The target is an aspartyl-phosphate phosphatase Spo0E family protein from Planococcaceae.

Target sequence: MNEKRNETIYEVQMSDKEVEAILHAFKVTRSEMGFTQTDKQLIKKLAQLDGRFLAYVKDQNWFPGSFK

Starting antibody Fv, numbered sequentially along each chain: VH: QVQLLESGGKLVKPGGSLRLSCAASGFLLRSYNMIWIRQAPGKGLEWISYISASGSTPIYADSLMGRFTISRDNAKNSLYLQMNSLRTEDTAVYYCAREQLELDDDFNLIAYIDHWGQGTLVTVSS VL: DIVMTQSPLSLPVTPGEPASISCRSSQSLVNEDGLNALEWYLQKPGQSPQLLIYLASNRYSGVPDRFSGSGSGTDFTLKISRVEAEDAGVYYCMQILQAPFTFGGGTKVEIK

The predicted pose of the binder on its target:
Amino acid sequence: MNEKRNETIYEVQMSDKEVEAILHAFKVTRSEMGFTQTDKQLIKKLAQLDGRFLAYVKDQNWFPGSFK
Amino acid sequence: QVQLLESGGKLVKPGGSLRLSCAASGFLLRSYNMIWIRQAPGKGLEWISYISASGSTPIYADSLMGRFTISRDNAKNSLYLQMNSLRTEDTAVYYCAREQLELDDDFNLIAYIDHWGQGTLVTVSS
Amino acid sequence: DIVMTQSPLSLPVTPGEPASISCRSSQSLVNEDGLNALEWYLQKPGQSPQLLIYLASNRYSGVPDRFSGSGSGTDFTLKISRVEAEDAGVYYCMQILQAPFTFGGGTKVEIK
Repeated sequence: MNEKRNETIYEVQMSDKEVEAILHAFKVTRSEMGFTQTDKQLIKKLAQLDGRFLAYVKDQNWFPGSFK
Repeated sequence: QVQLLESGGKLVKPGGSLRLSCAASGFLLRSYNMIWIRQAPGKGLEWISYISASGSTPIYADSLMGRFTISRDNAKNSLYLQMNSLRTEDTAVYYCAREQLELDDDFNLIAYIDHWGQGTLVTVSS
Repeated sequence: DIVMTQSPLSLPVTPGEPASISCRSSQSLVNEDGLNALEWYLQKPGQSPQLLIYLASNRYSGVPDRFSGSGSGTDFTLKISRVEAEDAGVYYCMQILQAPFTFGGGTKVEIK
């Protein structure tokens, strides 16, 4: 039997400092372990809030094989 | 409305210095990579400098020989180009431009220059 | 440096006729994702450049359907299916594969 769970959707407000803290957390994740597909999907979503996420993708090769 | 407005271009003698400004409106400069491009009179376009929103070290065209410095002031929403040891071959219209970044559905990074300022003329002559 | 070569240098066109502009690079512009790192710009008289095409074939937002880009590797083409008076200006290709980023020499499209 296949088991299903409902996915809960959250709506949150974030300050500039909270966005910066998330950006820092992803920098640490990249340096220590790399990104899962879920991490990449979240980065894509967060890039709508702040273009710095994709600037790091470009400059620090967060998604290998894209740009140098 | 996204707008970029360069200023500070003027006549300068060879060996002189000049600082160009680029005022951004309609978007937060801190979130975008920014570029300087120049066009000598009657000539084509030449990329000269790039500054990333990530804080990485800026990149310059080798032809500048270290004479120019790109910087930004996010609080003033402005981009700058400090030009030193100016030469006659630096005579050009200087454009600032914004680089847009996107991810496609396959997570490929897409980059393109989507907005240019109107330009400011720098003339280097005796 | 990657050298970008455009042809023709000048292209007189009667309104309503097609136009075709060639851009050739000294080395392949295919990046590690298999995408062509090539853009097309139009600089109308007295104006700054504006983006038309990115990744060789994608039209930028607001660019009319009459503009199309094609090509891969080292050979690229910009086509205008029916030239209008407002299309006059100088067209540039640019590679963004690697620094220094380089432009073609330009193609001046003139309306006859």

All structures and effects described here are predictions from a structural model, plausible but not verified by experiment.

Applied to the starting design, which is the first parent, light-chain L97→I is predicted to be binding-neutral. Neither side chain holds a steady target contact at this CDR-L3 position, so exchanging the isomers probably matters little. Heavy-chain L109 picks up target L54, but the parent is kept.

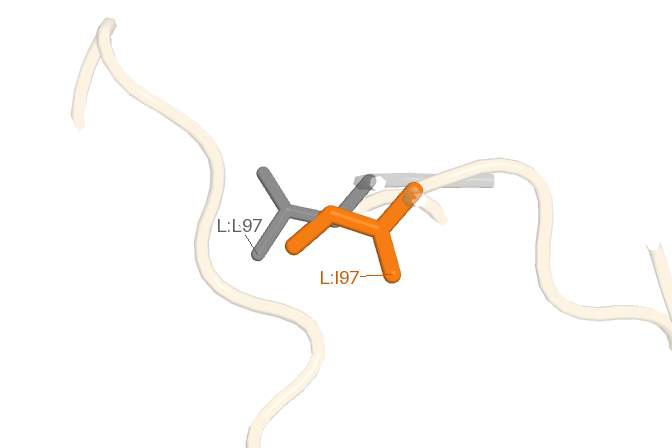
Light-chain L97→I, with the old side chain gray and the new one orange; target residues, blue in these close-ups, are too distant to appear here. The close-ups each come from a single predicted structure, whose polar contacts are dashed; the text counts only contacts that most of the models share.

The mutant bearing heavy-chain Y32→H is expected to engage the target about as tightly as the parent does. Although it sits in CDR-H1, neither ring makes lasting contact with the target.

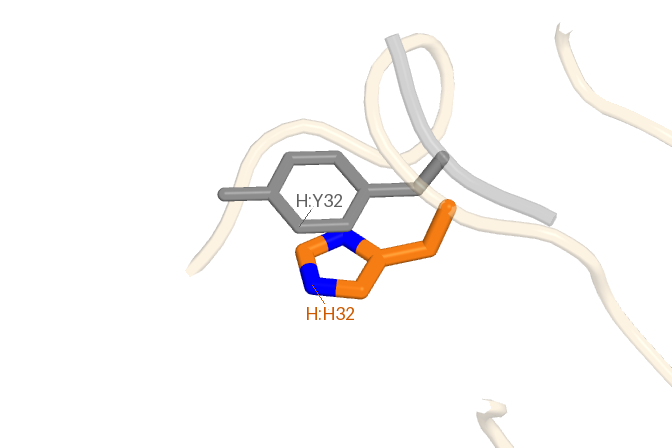
Heavy-chain Y32→H, with no target residue near enough to draw.

The modelled effect of heavy-chain N33→T on binding is neutral. This CDR-H1 asparagine grazes target A55 and K58, and threonine grazes only A55. Heavy-chain A53 gains contact with target R52 while heavy-chain S54 stops resting against target D59, small changes that may cancel.

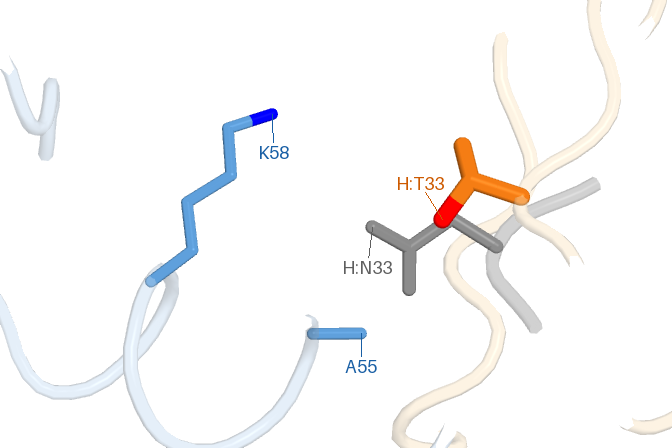
Heavy-chain N33→T beside target A55 and K58.

Judged against the parent, the heavy-chain A111→D mutant's predicted hold is neither firmer nor looser. The CDR-H3 alanine lies against target F67, whereas aspartate meets target K58 and forms a salt bridge. That lysine already pairs with heavy-chain E99, so another acid may only make up for the lost nonpolar contact.

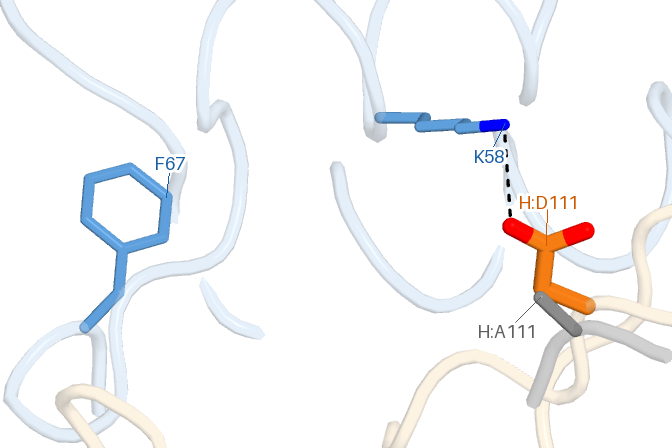
Heavy-chain A111→D with target K58 and F67.

Heavy-chain E99→Y is predicted to strongly disfavor binding. The CDR-H3 glutamate forms a salt bridge with K58 on a target helix, and with tyrosine the model finds no reliable binding arrangement. Lost charge, added bulk or both could be responsible. The parent stays.

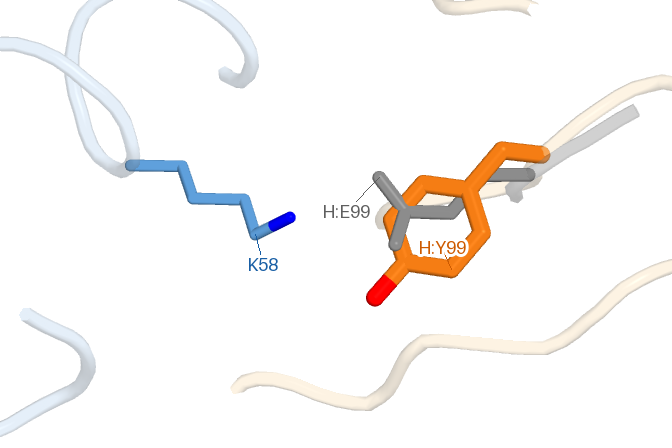
Heavy-chain E99→Y, overlaid on the parent's pose near target K58.

The mutant bearing light-chain E32→G is expected to bind about as tightly as the parent. In CDR-L1, glutamate leans on the target's terminal K68 and forms a salt bridge with it, while glycine merely brushes target G65. Not every salt bridge is valuable: one to a probably mobile chain end may contribute little.

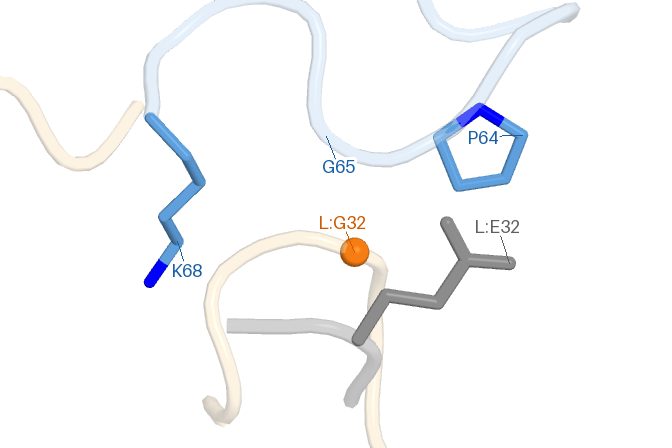
Light-chain E32→G with target P64, G65 and K68.

The computed effect of heavy-chain L109→I on binding is neutral. Leucine in CDR-H3 contacts target V57 and K58; isoleucine contacts K58 and F67, and the pose shifts. Heavy-chain I35 and Y50 reach target W62, and heavy-chain S56 reaches target Q60, but heavy-chain S52 and S54 lose their hydrogen bonds to target D59. The exchange appears even.

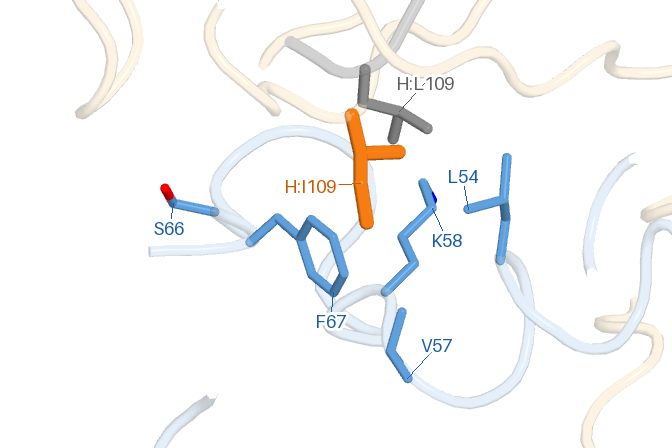
Heavy-chain L109→I among target L54, V57, K58, S66 and F67.

Compared with the parent, the heavy-chain S54→D mutant's predicted hold is looser. This CDR-H2 serine nestles against target A55, Y56 and D59, with a backbone hydrogen bond to Y56 and another hydrogen bond to D59. Aspartate finds a salt bridge with target K27 but puts its negative charge near D59. The pose shifts: heavy-chain T57 replaces S52 in bonding to D59, and heavy-chain L103 leaves target F63. Repulsion and the lost fit likely outweigh the gains, and the substitution is dropped.

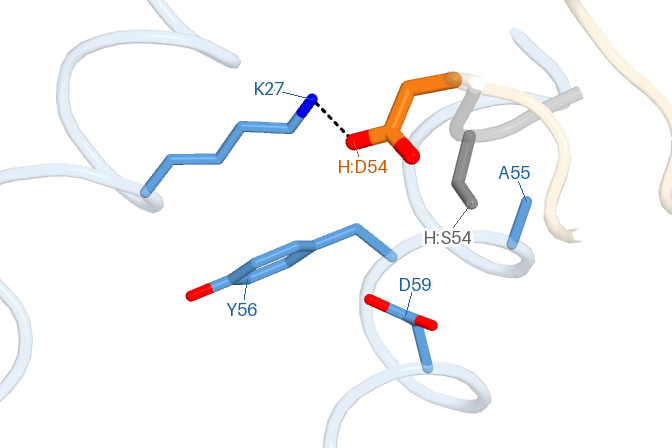
Heavy-chain S54→D with target K27, A55, Y56 and D59.

Applied to the parent, heavy-chain S31→D is predicted to disfavor binding. The CDR-H1 serine hydrogen-bonds to D50 in a target loop. Aspartate touches target G51 but replaces that bond with two acids close together, a plausible reason for the decline.

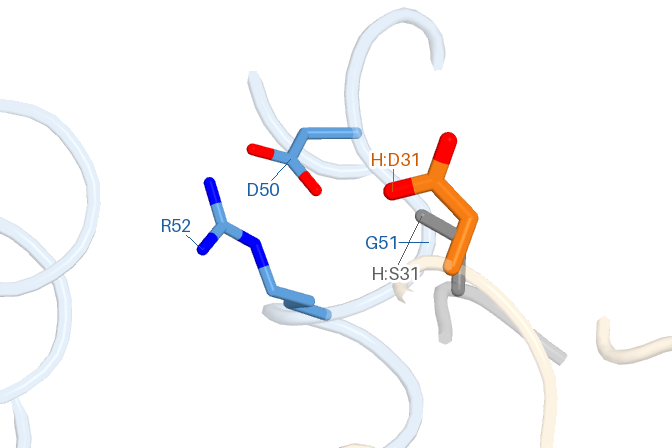
Heavy-chain S31→D beside target D50, G51 and R52.

The mutant bearing heavy-chain S31→L is expected to engage the target far less tightly than the parent does. No dependable complex emerges, so its contacts cannot be read. Leucine is bulkier than serine and, like aspartate, offers target D50 no side-chain hydrogen-bond donor. Together the two mutants suggest a need for a small donor, and serine stays.

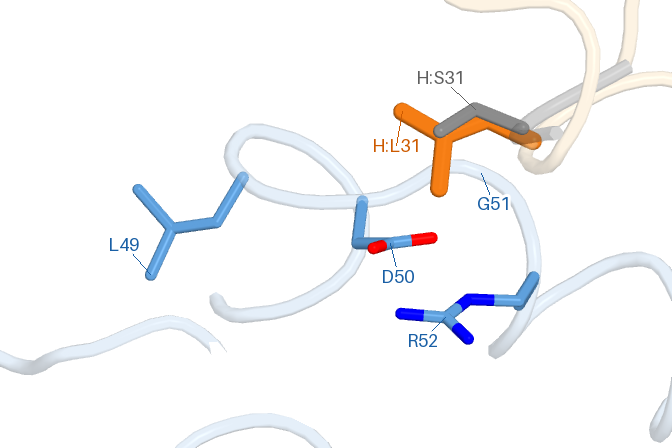
Heavy-chain S31→L, overlaid on the parent's pose near target L49, D50, G51 and R52.

The modelled effect of heavy-chain L101→F on binding is strongly negative. Leucine in CDR-H3 fits against L54 and A55 on a target helix, while the phenylalanine mutant has no convincing pose. Both side chains are hydrophobic, which points to size or shape: a rigid ring may not fit here.

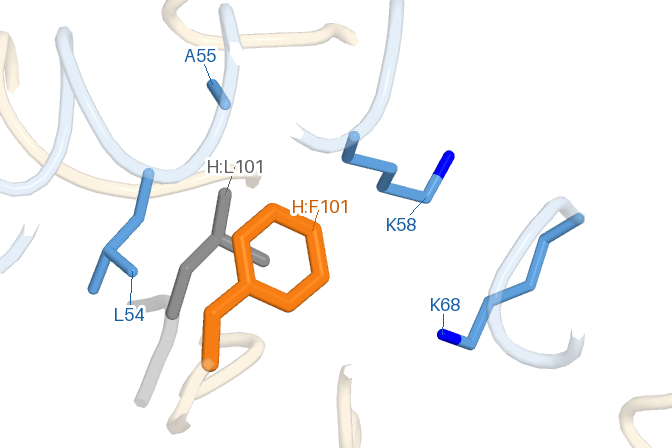
Heavy-chain L101→F with target L54, A55, K58 and K68.

Judged against the parent, the heavy-chain E99→N mutant's predicted hold is much looser. Again the model cannot place the antibody with confidence. Asparagine is small and polar, so bulk alone cannot explain both substitutions at this position. What it shares with tyrosine is the lack of a negative charge for target K58.

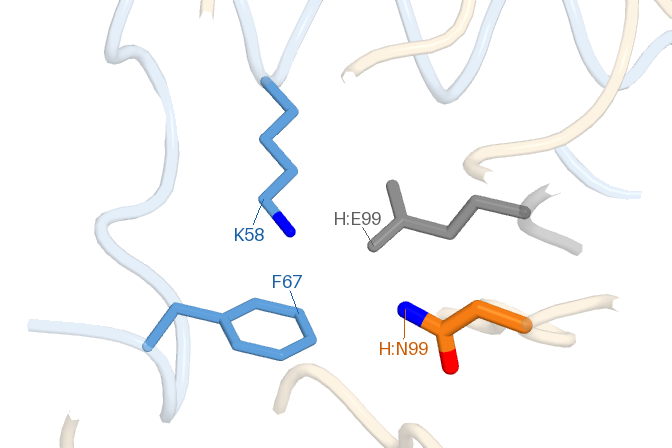
Heavy-chain E99→N near target K58 and F67.

Heavy-chain F107→S is predicted to strongly disfavor binding. The CDR-H3 ring lies across K40, Q41 and K44 on a target helix, and with serine the pose becomes uncertain. Lysine and glutamine have nonpolar stems behind their polar tips, and serine is probably too small and polar to cover them. The parent is still the starting design.

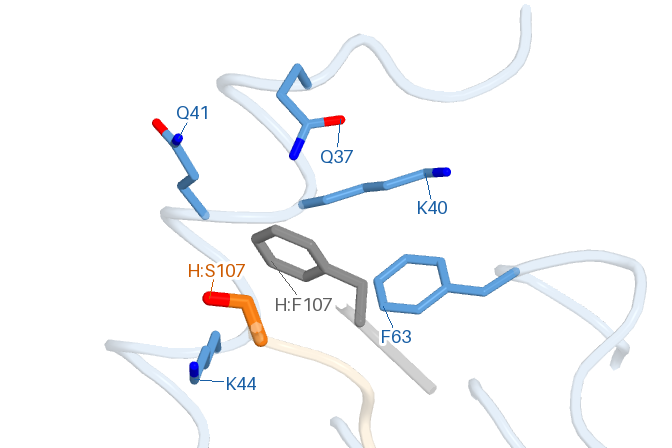
Heavy-chain F107→S, overlaid on the parent's pose near target Q37, K40, Q41, K44 and F63.

The mutant bearing light-chain D33→N is expected to engage the target more tightly than the parent does. The CDR-L1 aspartate hydrogen-bonds to target S66, whereas asparagine only skims target P64 and G65. These contacts do not explain the gain, though a neutral amide may be easier than a charge to settle beside this uncharged stretch of loop. This mutant becomes the parent.

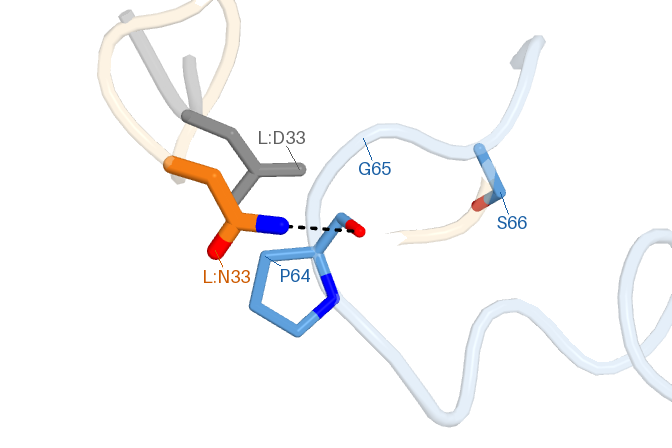
Light-chain D33→N beside target P64, G65 and S66.

On the new parent, the computed effect of heavy-chain S56→Y on binding is neutral. The CDR-H2 serine hydrogen-bonds to target D59, and tyrosine rests against that residue instead. Heavy-chain S54 also loses its bond to D59, but heavy-chain N33 and Y50 each form one. The acid apparently accepts different partners, and the parent is retained.

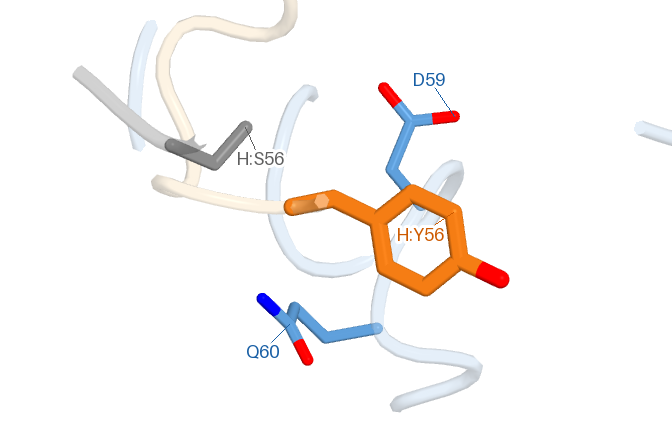
Heavy-chain S56→Y with target D59 and Q60.

Against the parent, the light-chain F101→Y mutant's predicted hold is neither firmer nor looser. This CDR-L3 phenylalanine has no persistent target contact. Tyrosine reaches target K58 and hydrogen-bonds to it, while light-chain I96 gains contact with target F67. As with heavy-chain A111→D, an extra partner for K58 brings no clear benefit.

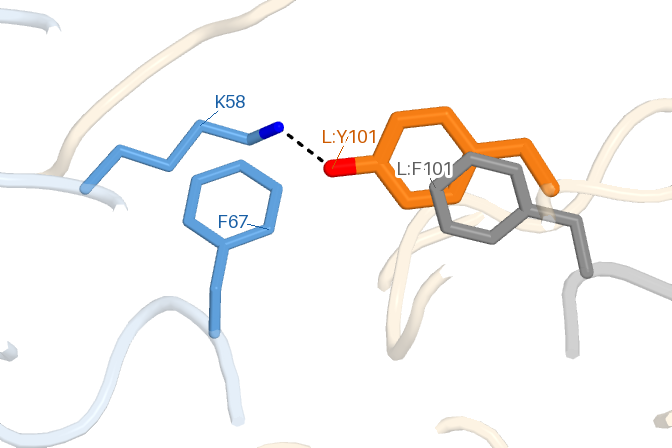
Light-chain F101→Y with target K58 and F67.

Applied to the parent, heavy-chain F107→W is predicted to disfavor binding. In this parent, phenylalanine touches target F63 as well as K40, Q41 and K44. Tryptophan keeps the helix contacts but trades F63 for F67. The penalty is milder than with serine, suggesting that a ring is useful here and that phenylalanine has the better fit. It is kept.

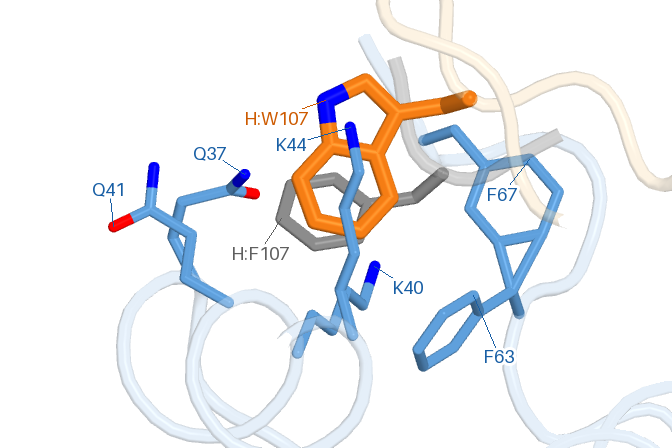
Heavy-chain F107→W among target Q37, K40, Q41, K44, F63 and F67.

The mutant bearing light-chain F101→D is expected to bind more tightly than the parent. Neither residue contacts the target steadily, but elsewhere heavy-chain R30, S52 and E99 settle against target D16, D59 and K58, respectively. The benefit seems indirect: removing a ring may let neighboring loops adjust, although the contacts do not establish a cause. This substitution is carried forward.

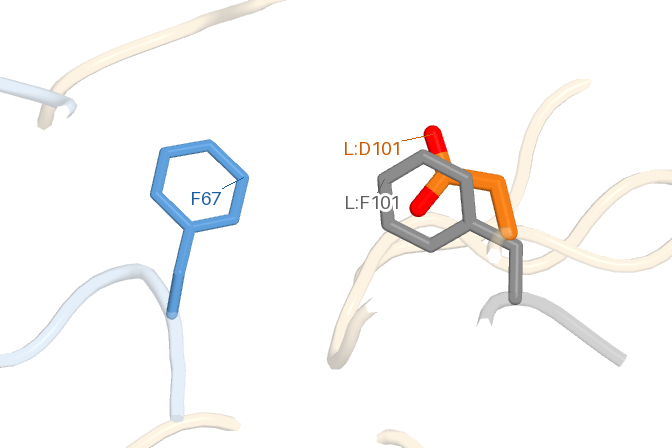
Light-chain F101→D near target F67.

The best design carries light-chain D33→N/F101→D. Its interface is modelled with confidence, and its predicted binding is far better than that of the starting design.

Final sequence: VH: QVQLLESGGKLVKPGGSLRLSCAASGFLLRSYNMIWIRQAPGKGLEWISYISASGSTPIYADSLMGRFTISRDNAKNSLYLQMNSLRTEDTAVYYCAREQLELDDDFNLIAYIDHWGQGTLVTVSS VL: DIVMTQSPLSLPVTPGEPASISCRSSQSLVNENGLNALEWYLQKPGQSPQLLIYLASNRYSGVPDRFSGSGSGTDFTLKISRVEAEDAGVYYCMQILQAPDTFGGGTKVEIK

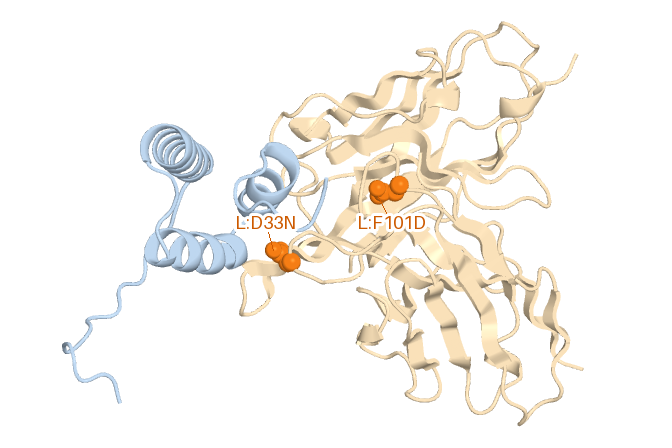
The final complex, with the target pale blue, the binder pale orange and the side chains that differ from the start shown as orange spheres.

The predictions favor a binder anchored by its heavy chain. In CDR-H3, they call for an acid at heavy-chain 99 to pair with target K58, a leucine-sized hydrophobic side chain at heavy-chain 101 against target L54, and phenylalanine at heavy-chain 107 across target K40, Q41, K44 and F63. Small, uncharged serines suit heavy-chain 31, facing target D50, and heavy-chain 54, beside target Y56 and D59. The final model also retains salt bridges from heavy-chain R30 to target D16 and from heavy-chain D105 to target K44, along with nonpolar contacts from heavy-chain L103, though none of these positions was varied.

The light chain meets the target's terminal loop, from G65 to K68. Here the predictions favor neutral asparagine over aspartate at light-chain 33, and aspartate over an aromatic ring at light-chain 101, without either forming a new hydrogen bond or salt bridge to the target. They argue against placing acids beside target D50 or D59, putting leucine at heavy-chain 31, removing the charge at heavy-chain 99, enlarging heavy-chain 101, or moving heavy-chain 107 to a much smaller or larger side chain. Additional bonds to target K58 and the salt bridge to target K68 are expected to offer little.